User: The target is a DUF2622 domain-containing protein from Pseudomonas: MKHFIITYRIKHDDSYQGRYDAFIKRIKALSPDAFWNETSSFYALRTEESAQEICRSLCHDTGFDCTKDSVVVLDTSNHEMATSGAIQDLARLKACVGFR
The starting minibinder is: MTERERRKLRRDHEGDDLPDARRDARQIVQRVRRGELSVEEARRQILELLRQNEAAARGSAEKLDDPGFLEAFLEELERIVEEALRELQ

The predicted pose of the binder on its target:
Amino acid sequence: MKHFIITYRIKHDDSYQGRYDAFIKRIKALSPDAFWNETSSFYALRTEESAQEICRSLCHDTGFDCTKDSVVVLDTSNHEMATSGAIQDLARLKACVGFR
Amino acid sequence: MTERERRKLRRDHEGDDLPDARRDARQIVQRVRRGELSVEEARRQILELLRQNEAAARGSAEKLDDPGFLEAFLEELERIVEEALRELQ
């Protein structure tokens, strides 16, 4: 069992609702009974998948738009990070998170 | 949509969309200041920003069944847009 933080931003435009709904449905499928989401654009959850597998699952066939949307998946147990989408300063993100 | 799902949608919308709109508007103004964008094109982009954010908020308001949410959001969004247009002058 691995422990994750997932944070995201779905761009608020004409197709926001469809992309948001599909993305959230996919997050909830990872851990339907064991998640925490009380702050904005944030989920803490547990699952057996890797950070990379989660990132692919959230972005594939959900309508995720890599030019507008972004996601960061942090494996807090194994110190692994996966990202997708419009992240302006990935190098700074990596440096601030501090995973090897 | 369950009540828990409505609360999450409200949190995501309120926590992200107005800060994003403010950031986007500031970036447009900065491009004009750097000579990368004309004032006319910047006005067009700011007005498009308003339209897109309003459309997203209207969709959220329908799902939340909360007309007060939409009114508060549009009031602040209009303030953001007015400030950005003023800075172009």
Where do they meet?

Model: Binder helices 1 and 2 cover a site combining target tyrosines (Tyr8, Tyr16, Tyr20), charged residues such as Arg9, Asp14 and Lys28, and exposed backbone between Asn37 and Phe42. All structures and outcomes here are computed predictions of the interface, not measurements.

User: In helix 1, binder His13 rests against target His12. Could H13V cost the binder some grip?

Model: No, the predicted grip tightens. Val13 lies against target Tyr16 instead, suggesting that a compact hydrophobic group suits that ring. This variant becomes the reference, on which further mutations are made.

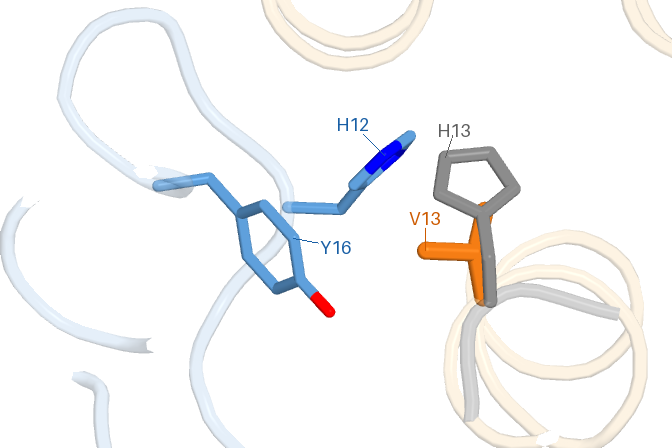
H13V beside target His12 and Tyr16, with the old side chain gray, the new one orange and target residues blue. Throughout, dashed lines are the polar contacts of just the one model drawn; the discussion ignores those that don't recur across predictions.

User: Also in helix 1, binder Lys8 hydrogen-bonds to the backbone of target Asn37, Thr39 and Phe42, while binder Asp20 forms a salt bridge with target Arg9. Does K8N/D20Y bind less or more avidly than the reference?

Model: Far less avidly, by prediction. Asn8 bonds to target Asn37 and Tyr20 but lacks lysine's network, and the new tyrosine touches target Arg9 without pairing charges. Either loss could be responsible.

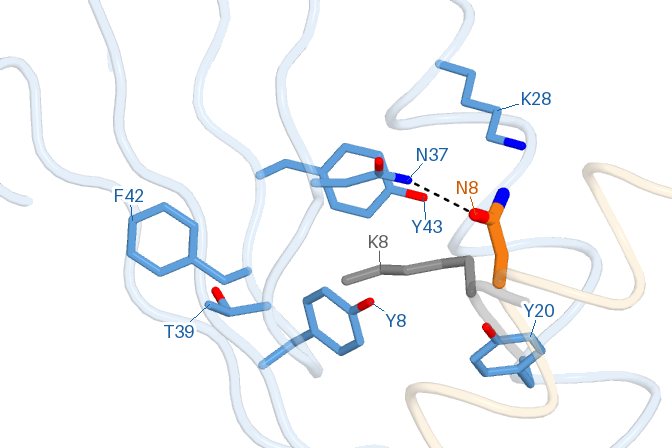
K8N with target Tyr20, Asn37, Thr39 and Phe42.

User: Binder Leu9 contacts target Tyr20, and binder Gln52, in helix 2, contacts target Asp13. Should I expect L9K/Q52F to boost binding?

Model: No, expect a steep decline. The variant cannot be placed reliably on the target. Putting a charge at a hydrophobic contact may hurt, but the two effects cannot be separated.

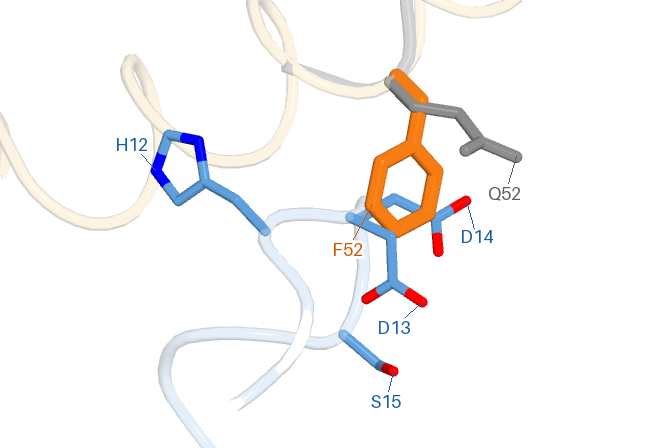
Q52F overlaid on the reference pose, near target Asp13 and Asp14.

User: How does D20T alone, replacing the salt-bridge partner of target Arg9, affect the thermodynamic favourability of binding?

Model: Computed favourability goes down. Thr20 hydrogen-bonds to that arginine, but a neutral hydroxyl probably cannot match the attraction of a carboxylate.

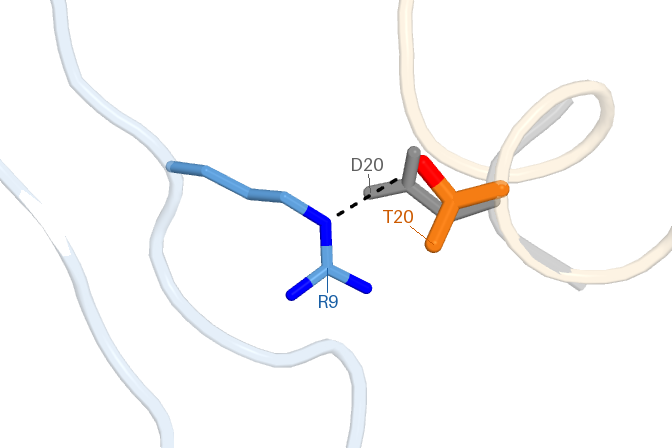
D20T beside target Arg9.

User: Binder Arg4, early in helix 1, leans on target Phe35. Could R4Y/D20I, which also replaces that aspartate, weaken the grip?

Model: Yes, the modelled grip loosens greatly. Tyr4 finds no lasting partner, and Ile20 touches target Arg9 without a salt bridge. This fits a need for negative charge at binder position 20, though R4Y may contribute.

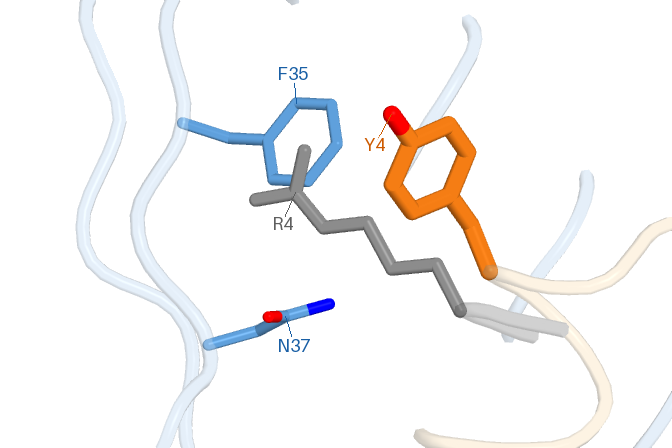
R4Y near target Phe35 and Asn37.

User: Binder Glu5, in helix 1, forms a salt bridge with target Lys28. Does the E5K variant bind less or more avidly?

Model: Less avidly, the prediction says. Lys5 only grazes target Lys28, presumably because attraction has turned into repulsion.

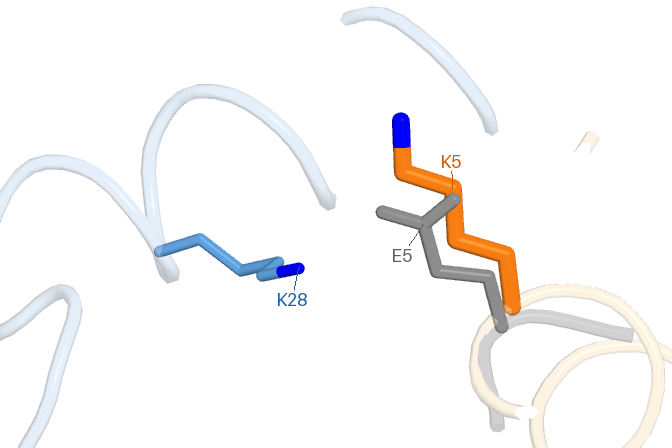
E5K beside target Lys28.

User: Binder Asp12, in helix 1, nestles against target Tyr8 and Tyr20, hydrogen-bonding to both and to the backbone of target Ser41. Should I expect a boost from D12T?

Model: No, expect a large drop. No dependable binding arrangement emerges. Threonine's lone hydroxyl probably cannot accept hydrogen bonds from all the groups that the carboxylate does.

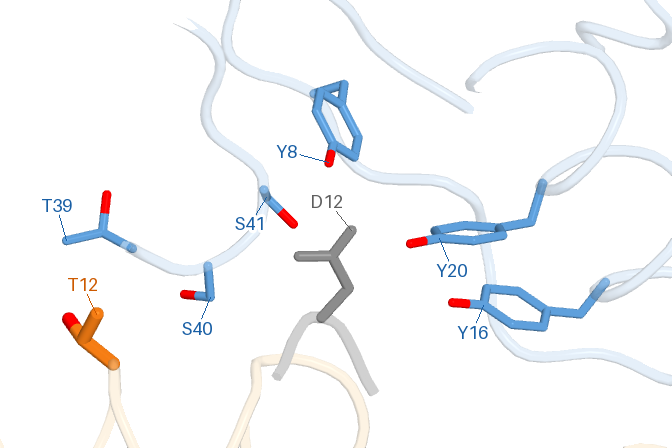
D12T overlaid on the reference pose, with target Tyr8, Tyr20 and Ser41.

User: What does Q52R, at the helix 2 contact with target Asp13, do to the favourability of binding?

Model: It falls in the prediction. Arg52 still touches that aspartate but forms no salt bridge, despite the opposite charges. Binder Ala55 loses its contact with target Asp14, so the longer side chain may disturb the local fit.

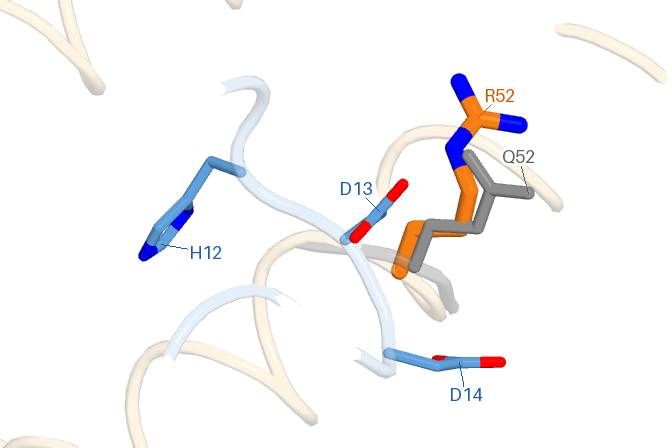
Q52R near target His12, Asp13 and Asp14.

User: Back at the binder aspartate that links target Tyr8, Tyr20 and Ser41, could D12Q cost some grip?

Model: Yes, the predicted grip is far looser, and the binder's placement is uncertain. Glutamine can hydrogen-bond, but it is longer and neutral, which suggests that polarity alone is insufficient here.

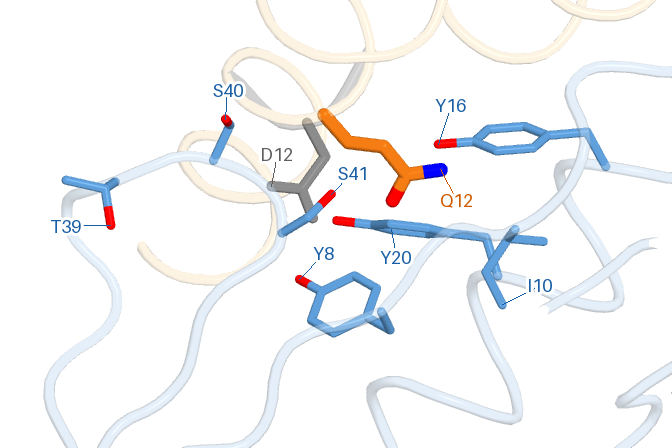
D12Q overlaid on the reference pose, with target Tyr8, Tyr20 and Ser41.

User: L9F changes the helix 1 leucine lying against target Tyr20. Is binding less or more avid than in the reference?

Model: More avid, as modelled. Phe9 reaches both Tyr16 and Tyr20 of the target, although binder Val13 loses its contact with the former. The broad ring probably covers these tyrosines better. This variant is now the reference.

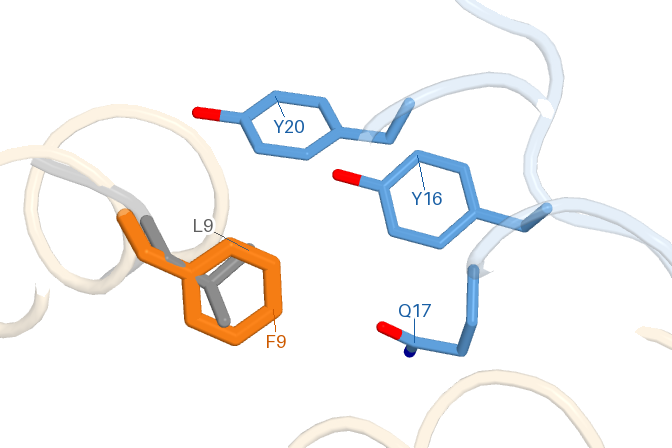
L9F with target Tyr16, Gln17 and Tyr20.

User: D12M/N53Y replaces the tyrosine-bonding aspartate along with binder Asn53, which brushes target His12 from helix 2. Is a boost likely?

Model: No, a sharp decline is expected, with no trustworthy placement. Methionine cannot reproduce aspartate's hydrogen bonds, a likely cause given the other Asp12 variants, though N53Y may add to it.

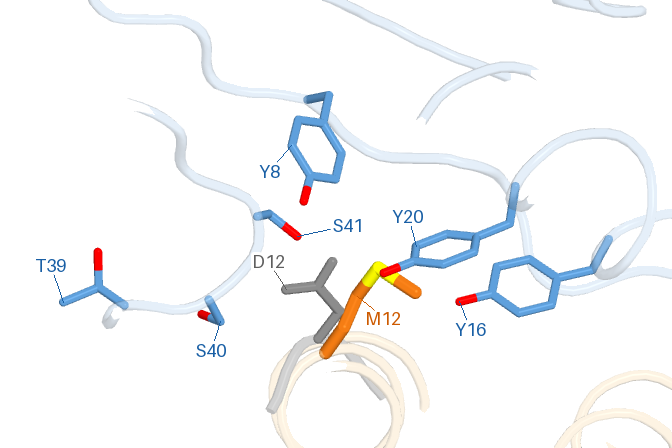
D12M overlaid on the reference pose, with target Tyr8, Tyr20 and Ser41.

User: Binder Pro19, in helix 1, has no persistent target contact. How does P19G affect thermodynamic favourability?

Model: It is essentially unaffected in the prediction. Gly19 also stays clear of the target, and nearby contact shifts seem to balance out. The reference keeps proline.

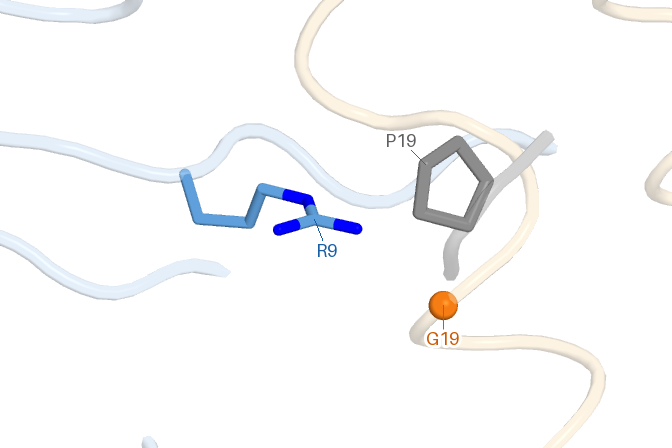
P19G near target Arg9.

User: Binder Asp17, in helix 1, hydrogen-bonds to target His12, and binder Arg51, in helix 2, pairs with target Asp14. Could D17I/R51E loosen the grip?

Model: Yes, the computed grip loosens. Ile17 touches the histidine without a hydrogen bond, while Glu51 loses the salt bridge and may be repelled by target Asp14. Either mutation could account for the decline.

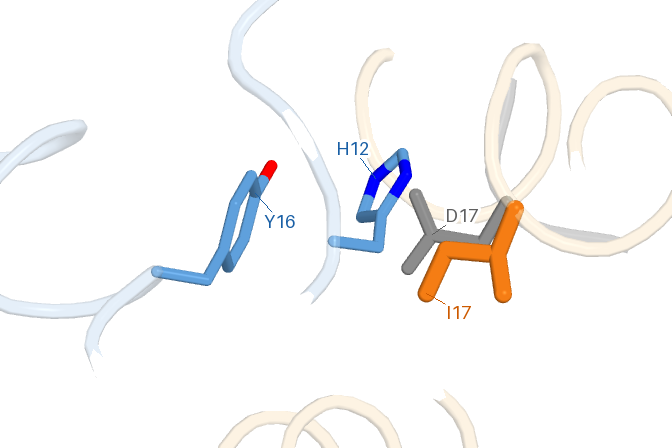
D17I with target His12 and Tyr16.

User: Binder Gln89 sits at the chain's end, away from the target. Does Q89S bind less or more avidly?

Model: About equally avidly, by prediction, probably because Ser89 is just as uninvolved. The reference is unchanged.

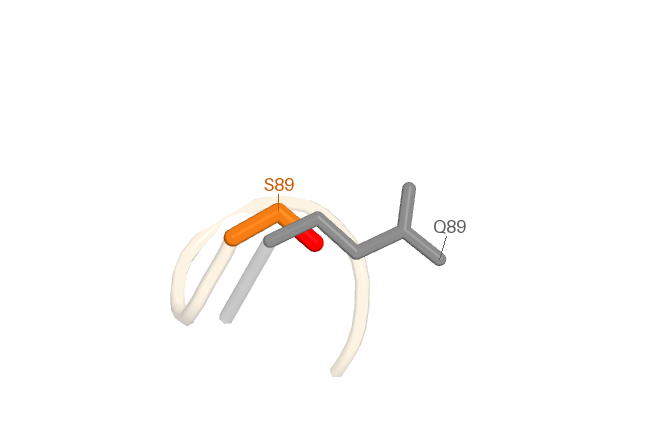
Q89S, with no target residue close enough to draw.

User: Binder Gly15, in helix 1, skims target Ser40, while binder Phe73, in helix 3, has no regular target partner. Should I expect G15E/F73R to boost binding?

Model: Yes, a boost is predicted. Glu15 settles against target Ser40, binder Val13 now touches target His12 and Tyr16, and Arg73 remains outside the interface. Added packing may explain the gain, but neither mutation is tested alone. Both enter the reference.

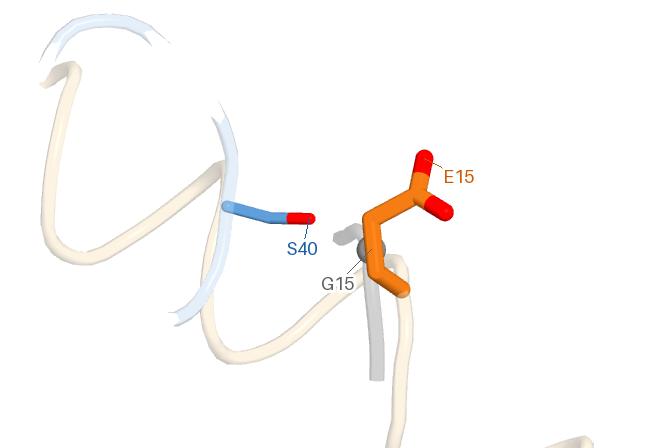
G15E beside target Ser40.

User: K8I replaces the binder lysine that bonds to the backbone of target Asn37, Thr39 and Phe42. What happens to the favourability of binding?

Model: Predicted favourability drops steeply, and no reliable complex emerges. Isoleucine has no ammonium group to offer the backbone carbonyls, a loss shared with K8N that probably matters in both variants.

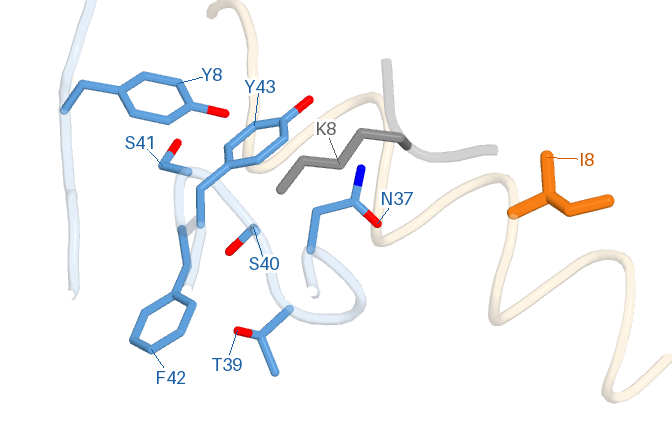
K8I overlaid on the reference pose, with target Asn37, Thr39 and Phe42.

User: Which design is best overall?

Model: The one carrying L9F/H13V/G15E/F73R, predicted to bind far better than the start, with a confidently modelled interface: MTERERRKFRRDVEEDDLPDARRDARQIVQRVRRGELSVEEARRQILELLRQNEAAARGSAEKLDDPGFLEARLEELERIVEEALRELQ

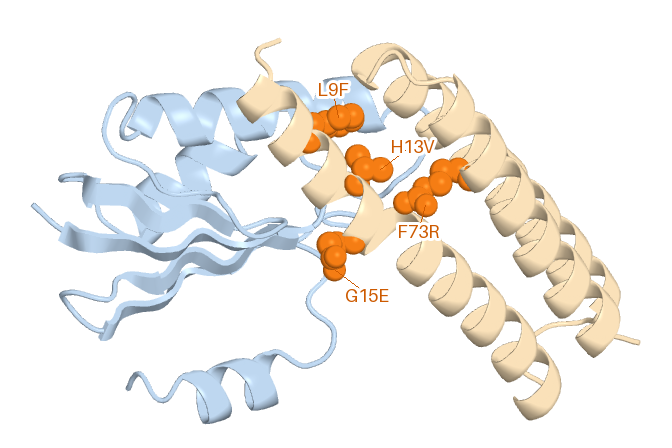
The whole final complex, with the target pale blue, the binder pale orange and the mutated side chains as orange spheres.

User: What does this target want from a binder?

Model: The predictions favour two polar anchors on binder helix 1: Lys8, donating hydrogen bonds to the target's backbone, and Asp12, accepting them from target Tyr8, Tyr20 and Ser41. Every variant replacing either fares far worse.

Beside these anchors, they favour an aromatic ring at binder position 9 and a small hydrophobic residue at 13, together covering target Tyr16 and Tyr20. Binder Glu15 against target Ser40 is supported only in combination with F73R.

Around that centre, they favour complementary charges: binder Glu5 for target Lys28, binder Asp20 for target Arg9 and, less certainly, binder Arg51 for target Asp14. They argue against neutralising or reversing those charges, and against assuming that any added opposite charge helps, since binder position 52 does better with glutamine than with arginine.